Shaping a minibinder against an FeS cluster biogenesis protein

Let us begin with the surface the binder covers. Our target is an FeS cluster biogenesis domain-containing protein from Ligilactobacillus agilis, possibly just one domain of it. The site combines glycine-rich loops, a piece of strand and short helices, with aromatic and other nonpolar side chains set among aspartates and lysines.

The target sequence is: MYLTVTTEAKEKLAPFADFDLLLDYDDGVGPLSKTGSCTLDGGFRIIAVKPGTYAKDYSETLDSDLGPVRYKDYTDMFMDNNMKLQINPVNKLLKLSGNSSGELTASVAIVDATNN

The starting binder, a helical protein of 64 residues, is: MLRMIEMMAKNFKEGEDEKAIDLFKKYYSHVKDYGMTREFWRMLEEVFRKEGLEKYIEKLKKLQ

Structure prediction before any mutation:
């Protein structure tokens, strides 16, 4: 699997260059999931953490234009082999798409968890 | 959680039992780690009974 990241999307993530990035499918099961939301899947988000944080939970590594990105092993079934993180030119929101699946998440949140 | 349970049900309905069991084992490890086992079984039983998959509920409970 590979994650392409456009120049505009890289600029959004530039503040986190010295941190680990997680591609997180928010399904209510994990260290950063809110209690009581486990029945509704919220789509993908990008989480920045201190290097090595939550390595047990985000045990898998995805190669990308930003270097390695970690993810929860079972969430690969919601991904494509070729994914792209880009800015929607109309609404300026960050979006995630796959070459085969089309849009995976229309609005990808960037979550700063670097003080966790 | 619902999407993972629905995928397990789909695999059992398609005769892909080993695939469904592998998904269960992988996902249930995370469910246990975050204390969500009661909600998981409640939802799984509801989905599986609706889909005519009751026999697989007991099969999965034996694997936990």
């Amino acid at each position: 699997m590979y994650l392409t990241v456009t120049t505009e999307a890289k600029e959004k993530l530039a503040p986190f260059a010295d941190f680990d990035l997680l591609l997180d499918y928010d399904d209510g099961v994990g260290p950063l999931s809110k209690t009581g939301s486990c029945t509704l899947d919220g789509g993908f988000r990008i989480i920045a953490v201190k290097p090595g944080t939550y390595a047990k939970d985000y045990s898998e590594t995805l190669d990308s234009d930003l270097g390695p990105v970690r993810y929860k092993d079972y969430t690969d079934m919601f991904m494509d082999n070729n994914m792209k993180l880009q800015i929607n030119p109309v609404n300026k929101l960050l979006k995630l798409s796959g070459n085969s699946s089309g849009e995976l998440t229309a609005s990808v949140a960037i979550v700063d968890a670097t003080n966790n | 959680m619902l999407r993972m349970i629905e995928m397990m049900a789909k695999n059992f309905k398609e005769g892909e039992d080993e695939k469904a069991i592998d998904l269960f084992k992988k996902y249930y490890s995370h469910v246990k780690d975050y204390g969500m086992t009661r909600e998981f079984w409640r939802m799984l039983e509801e989905v599986f009974r609706k889909e005519g998959l009751e026999k697989y509920i007991e099969k999965l409970k034996k694997l936990q």

Every structure and every effect on binding that follows comes from a computer model, and none is measured.

At the outset, the binder's N-terminus lies along the target loops that carry D27 and D41. Its first helix covers target Y74, M77 and F78, and its second runs past target V29, G30 and P31 to K56 and D57. Its third helix touches target C38 and T39. We compare each mutant with the parent sequence, meaning the best design so far, and every replacement is in the binder.

Mutant 1. We start with V31I, which scores about level with the parent sequence. The valine, in the second helix, only grazes target V29. The longer isoleucine rests against that residue, and binder M36 now does too. This extra nonpolar contact brings no clear gain, so we keep the valine.

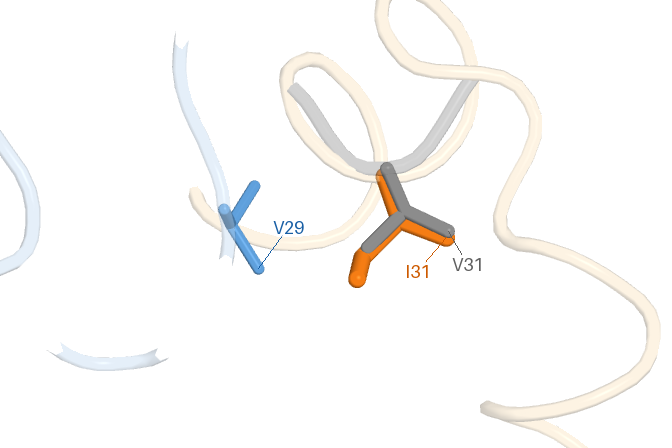
V31I beside target V29, with the old side chain in gray, the new one in orange and target residues in blue. Here and below, any dashes link polar atoms that lie close in one sampled model; some don't hold up in repeat predictions, and the text doesn't count them.

Mutant 2. M4W is predicted to destabilize the complex. In the first helix, the methionine lies across target Y74, M77 and F78. With tryptophan, the model cannot place the binder reliably, so we have no new contacts to read. A plausible inference is that the large, rigid ring needs more room than this patch offers.

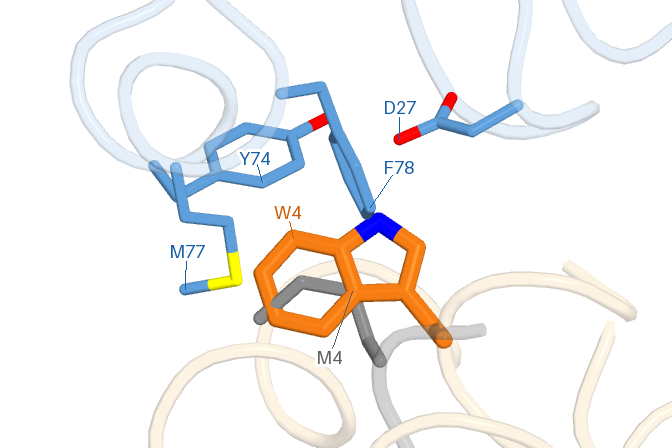
M4W with target D27, Y74, M77 and F78.

Mutant 3. With K26W, predicted affinity decreases. This lysine of the second helix just brushes target D73 and Y74, yet replacing it leaves the binding mode uncertain. Tryptophan may be too bulky here, and it also removes a positive charge near an aspartate.

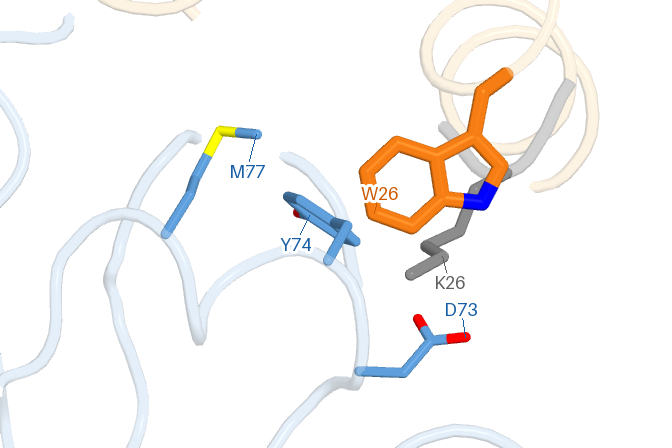
K26W near target D73, Y74 and M77.

Mutant 4. Y34I scores below the parent sequence. At the end of the second helix, the tyrosine lies on target G30 and P31, and both touches and hydrogen-bonds to target D57. The mutant has no dependable placement. Flat rings sit well on glycine and proline, and I infer that isoleucine, branched and unable to make the hydrogen bond, is a poor substitute.

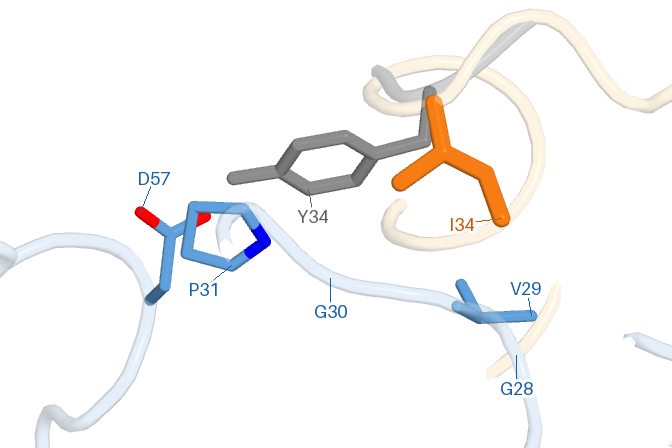
Y34I, laid onto the earlier design's pose, with target G28, V29, G30, P31 and D57.

Mutant 5. For M1E, predicted affinity decreases sharply. The terminal methionine hydrogen-bonds through its backbone to target D41 and to the backbone of target D27. Glutamate has the same backbone, but the model no longer settles on a pose. The side chain seems to matter, then, and an acid so near these aspartates may be repelled.

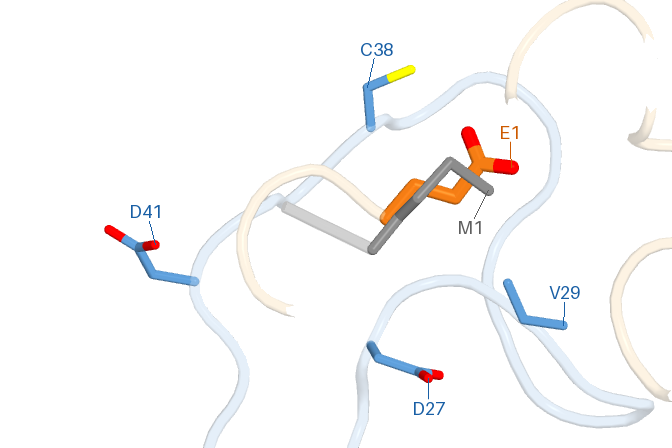
M1E among target D27, V29, C38 and D41.

Mutant 6. M43F leaves predicted affinity essentially unchanged. The methionine reaches from the third helix to target T39, and the phenylalanine covers target C38 as well. This spot apparently accepts either nonpolar side chain, and the parent sequence stays as it is.

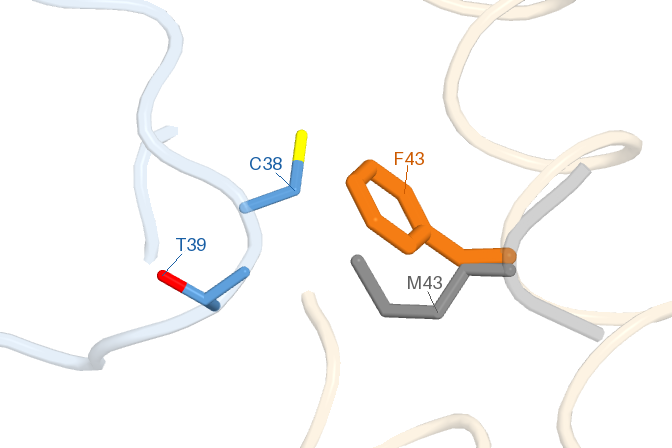
M43F against target C38 and T39.

Mutant 7. Together, M1N, R3Y and L23I score far below the parent sequence. In the parent, binder M1 holds the target loops, binder R3 hydrogen-bonds to target Y25 and leans on F78, and binder L23 touches target M77. The mutant yields no trustworthy pose. With all of these positions changed at once, we cannot assign the loss to any one.

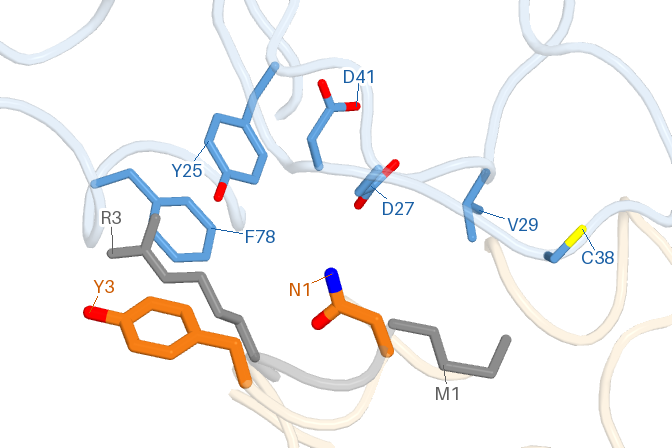
R3Y and M1N with target Y25, D27, V29, C38, D41 and F78.

Mutant 8. S29K is predicted to stabilize the complex. Neither serine nor lysine makes a lasting contact with the target from this spot in the second helix, although binder Y27 gains a hydrogen bond to target D27. The residue's own contacts therefore offer no explanation. Perhaps a positive charge is drawn to the aspartate-rich surface from a distance, or lysine supports the helix better. This mutant becomes the parent sequence.

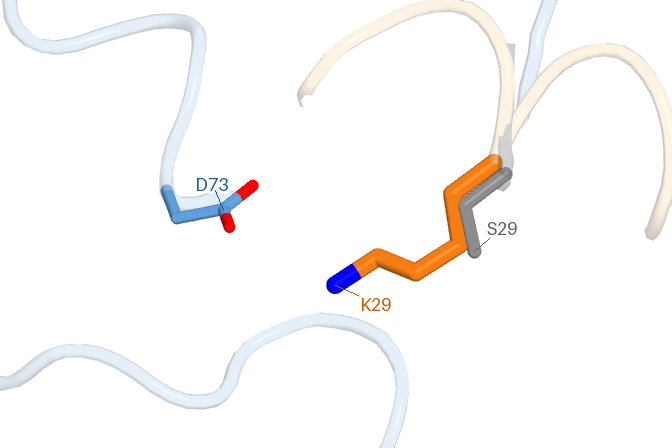
S29K shown with target D73.

Mutant 9. At the same position, K29E lowers predicted affinity. Glutamate, like lysine, has no persistent partner on the target. Both residues are comfortable in helices, so the comparison suggests charge is at work, possibly through longer-range interaction with acids such as target D73. We retain the lysine.

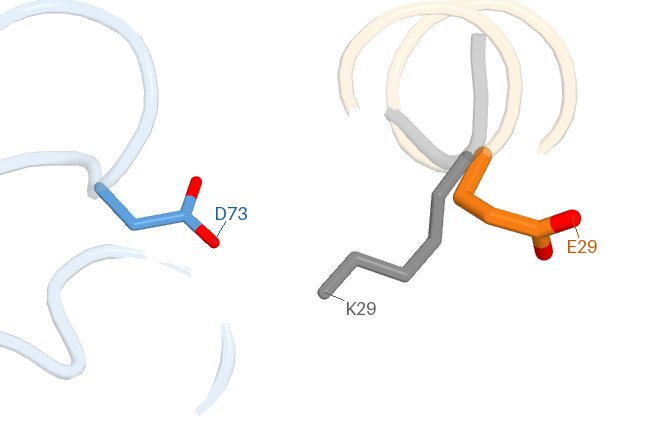
K29E shown with target D73.

Mutant 10. Y27I is predicted to destabilize the complex severely. From the second helix, the binder's tyrosine sits against target V29 and Y74 and hydrogen-bonds to target D27. With isoleucine, no convincing arrangement emerges. The shorter side chain presumably cannot fill the same space, and it has no polar group to offer the aspartate.

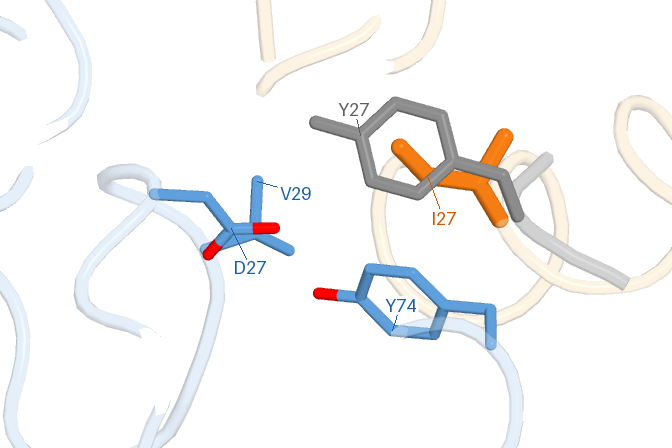
Y27I with target D27, V29 and Y74.

Mutant 11. Y27F, which removes only the hydroxyl, scores below the parent sequence. The ring still meets target V29 and Y74, but the hydrogen bond to target D27 is gone. Elsewhere, binder M1 and M36 pick up target V29, and binder M4 reaches target Y25. Meanwhile binder H30 loses its hydrogen bond to target D73, and binder M43 leaves target T39. Taken with the isoleucine result, this suggests that both the ring and the hydroxyl contribute.

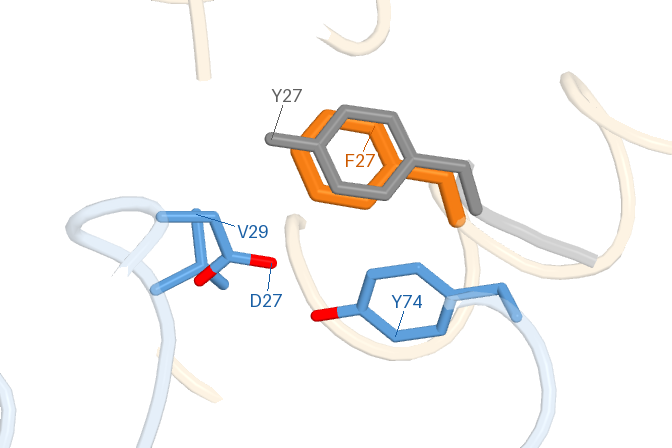
Y27F with target D27, V29 and Y74.

Mutant 12. M1R brings a large decrease in predicted affinity. In the current parent, the methionine pairs its backbone with that of target D27 and touches target C38. Arginine leaves the binder without a well-defined position. Since both signs of charge fare badly here, repulsion alone cannot be the story, and the site more likely prefers an uncharged side chain.

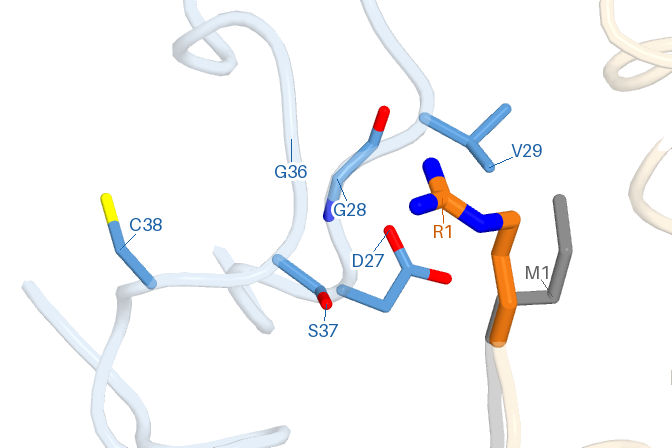
M1R with target D27, G28, V29, G36, S37 and C38.

Mutant 13. The combination of R3Y, K26R and Y34H is predicted to destabilize the complex. Binder Y3 stays on target F78 but lacks the arginine's hydrogen bond to target Y25. Binder R26 keeps the lysine's contact with target Y74, adding a hydrogen bond to the backbone of D73 and a salt bridge with D76. Binder H34 still lies on target G30 and P31 and hydrogen-bonds to D57, while binder M36 gains target V29. The new polar contacts look attractive, but the set as a whole loses ground and is dropped.

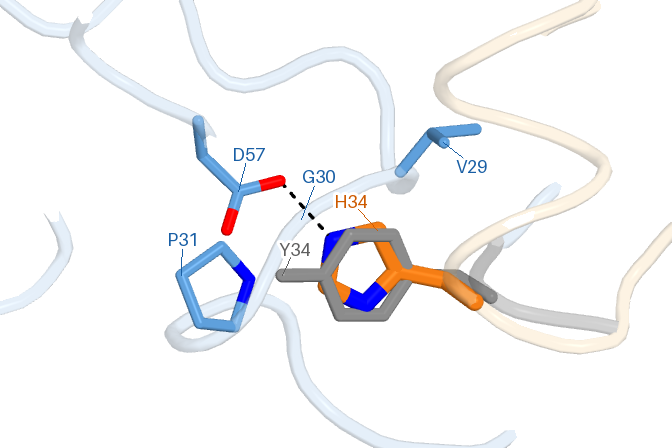
Y34H, one of this mutant's replacements, with target V29, G30, P31 and D57.

Mutant 14. Y34H alone scores far above the parent sequence. Histidine preserves the ring contact with target G30 and P31 and the hydrogen bond to D57, while no longer pressing against that aspartate. My inference is that the smaller ring makes the bond with less crowding, though the contacts hardly account for so large a gain. We also learn that the previous loss lies with R3Y, K26R or their combination with the rest. We carry H34 forward.

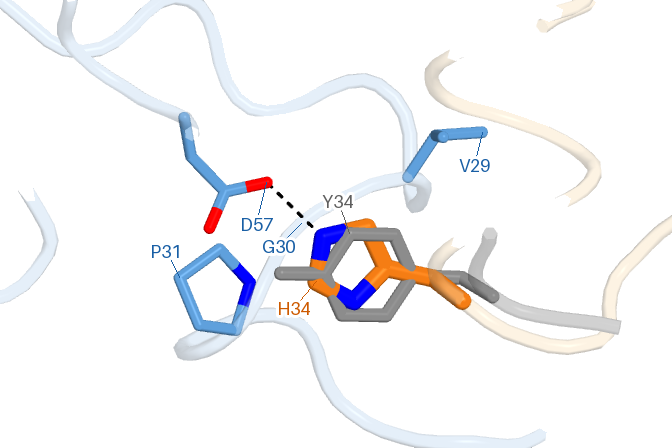
Y34H with target V29, G30, P31 and D57.

Mutant 15. With M4T, predicted affinity increases. Where methionine spans target Y74, M77 and F78, threonine touches only M77. Its neighbors, however, engage target D41, binder L2 through a backbone hydrogen bond and binder R3 through packing. A small side chain may let the N-terminus settle closer to the target, which would also fit the loss with tryptophan. T4 joins the parent sequence.

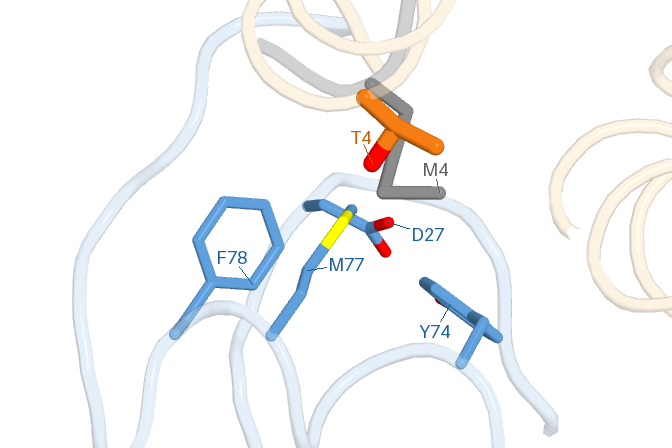
M4T with target D27, Y74, M77 and F78.

Mutant 16. M1Y scores well below the parent sequence, by a wide margin. The methionine's backbone now bonds to target D27, T39 and D41. Tyrosine keeps only the D27 bond and rests on target V29, and binder L2 also lets go of target D41. Binder T4 gains a hydrogen bond to target D27, and both it and binder L23 reach target Y74, but these additions do not compensate. The bulky ring may shift the terminus out of its preferred position.

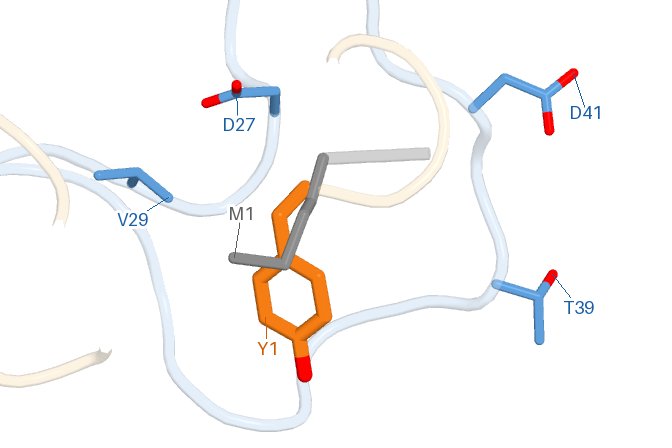
M1Y with target D27, V29, T39 and D41.

Mutant 17. R3P, L23F and K50R together are predicted to stabilize the complex. Proline gives up the arginine's hydrogen bond to target Y25 and its packing on D41 and F78, and only skims that area. Binder F23 extends the leucine's contact with target M77 to include Y74. Position 50, in the third helix, has no regular target contact before or after.

Nearby, binder M1 and L2 lose their backbone bonds to target D41, while M1 gains target V29 and binder T4 touches target Y74 and hydrogen-bonds to D27. Fuller coverage of the aromatic patch could explain the gain, as could a stiffer N-terminus, but we cannot separate the replacements. All three are carried forward.

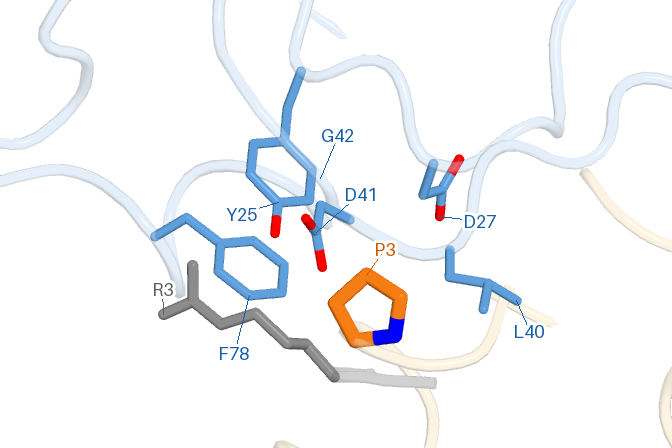
R3P with target Y25, D27, L40, D41, G42 and F78.

Mutant 18. Under M1N, predicted affinity decreases steeply. Methionine bonds to the backbone of target D27 and lies on V29, whereas asparagine makes only glancing contact with target D27, V29 and T39. The effect spreads: binder T4 trades its hydrogen bond to target D27 for simple contact, and binder Y27 loses both its bond and its packing there. Methionine's flexible, nonpolar chain seems to help organize this whole corner.

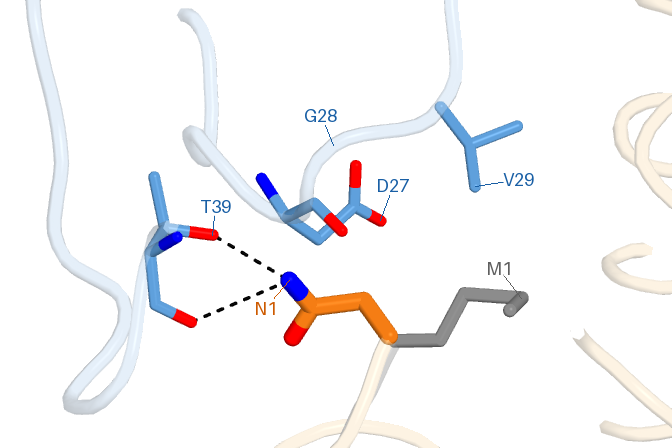
M1N with target D27, G28, V29 and T39.

Mutant 19. K26L scores about the same as the parent sequence. By now the lysine lies against target D73 and Y74, and leucine does likewise. The positive charge thus appears dispensable, which points toward bulk as the earlier trouble with tryptophan. We keep the lysine.

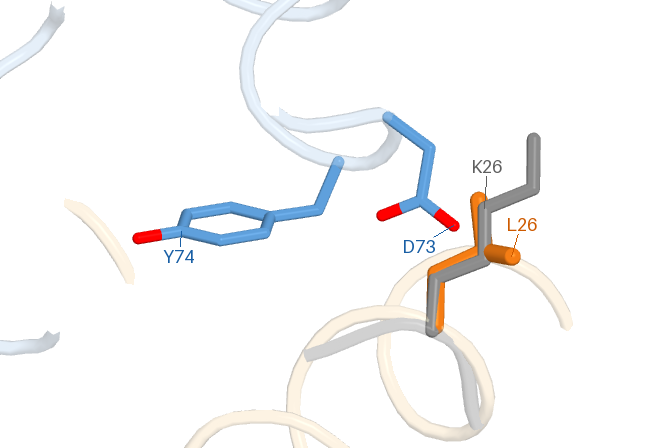
K26L against target D73 and Y74.

Our best design is therefore mutant 17, which carries R3P, M4T, L23F, S29K, Y34H and K50R. It scores far above the starting binder, and the model is confident of its interface.

Its sequence is: MLPTIEMMAKNFKEGEDEKAIDFFKKYYKHVKDHGMTREFWRMLEEVFRREGLEKYIEKLKKLQ

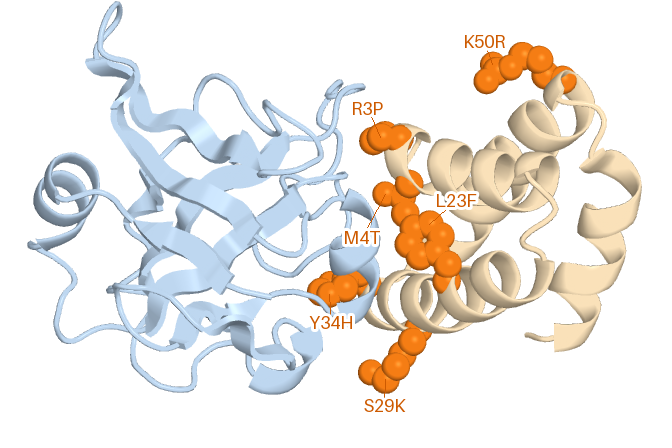
The final complex, with the target in pale blue, the binder in pale orange and side chains that differ from the start as orange spheres.

So what does this target want? The predictions favor a binder that gathers around target D27 and V29. Binder position 1 does best with methionine, its backbone paired with that of D27 and its side chain on V29. Position 27 favors tyrosine, with the ring against target V29 and Y74 and the hydroxyl bonded to D27. Position 4 favors a small residue, threonine, which in the final model also bonds to that aspartate.

Farther along, the predictions favor a compact, hydrogen-bonding ring at binder position 34, where histidine lies on target G30 and P31 and reaches D57. Lysine is preferred at position 29, even without direct contact. The final model also covers the target's Y74, M77 and F78 patch with binder M7 and F23, and pairs binder H30 with target D73 and binder D33 with target K56. None of those four positions is tested on its own, and P3 and R50 likewise have support only as part of a set.

As for what to avoid, the predictions argue against charged, short polar or aromatic replacements at binder position 1, tryptophan at 4 or 26, isoleucine at 27 or 34, loss of the hydroxyl at 27, and glutamate at 29. Extra nonpolar contact at 31 or 43 makes little difference. In these models, the fit of a side chain matters more than how much of the target it touches.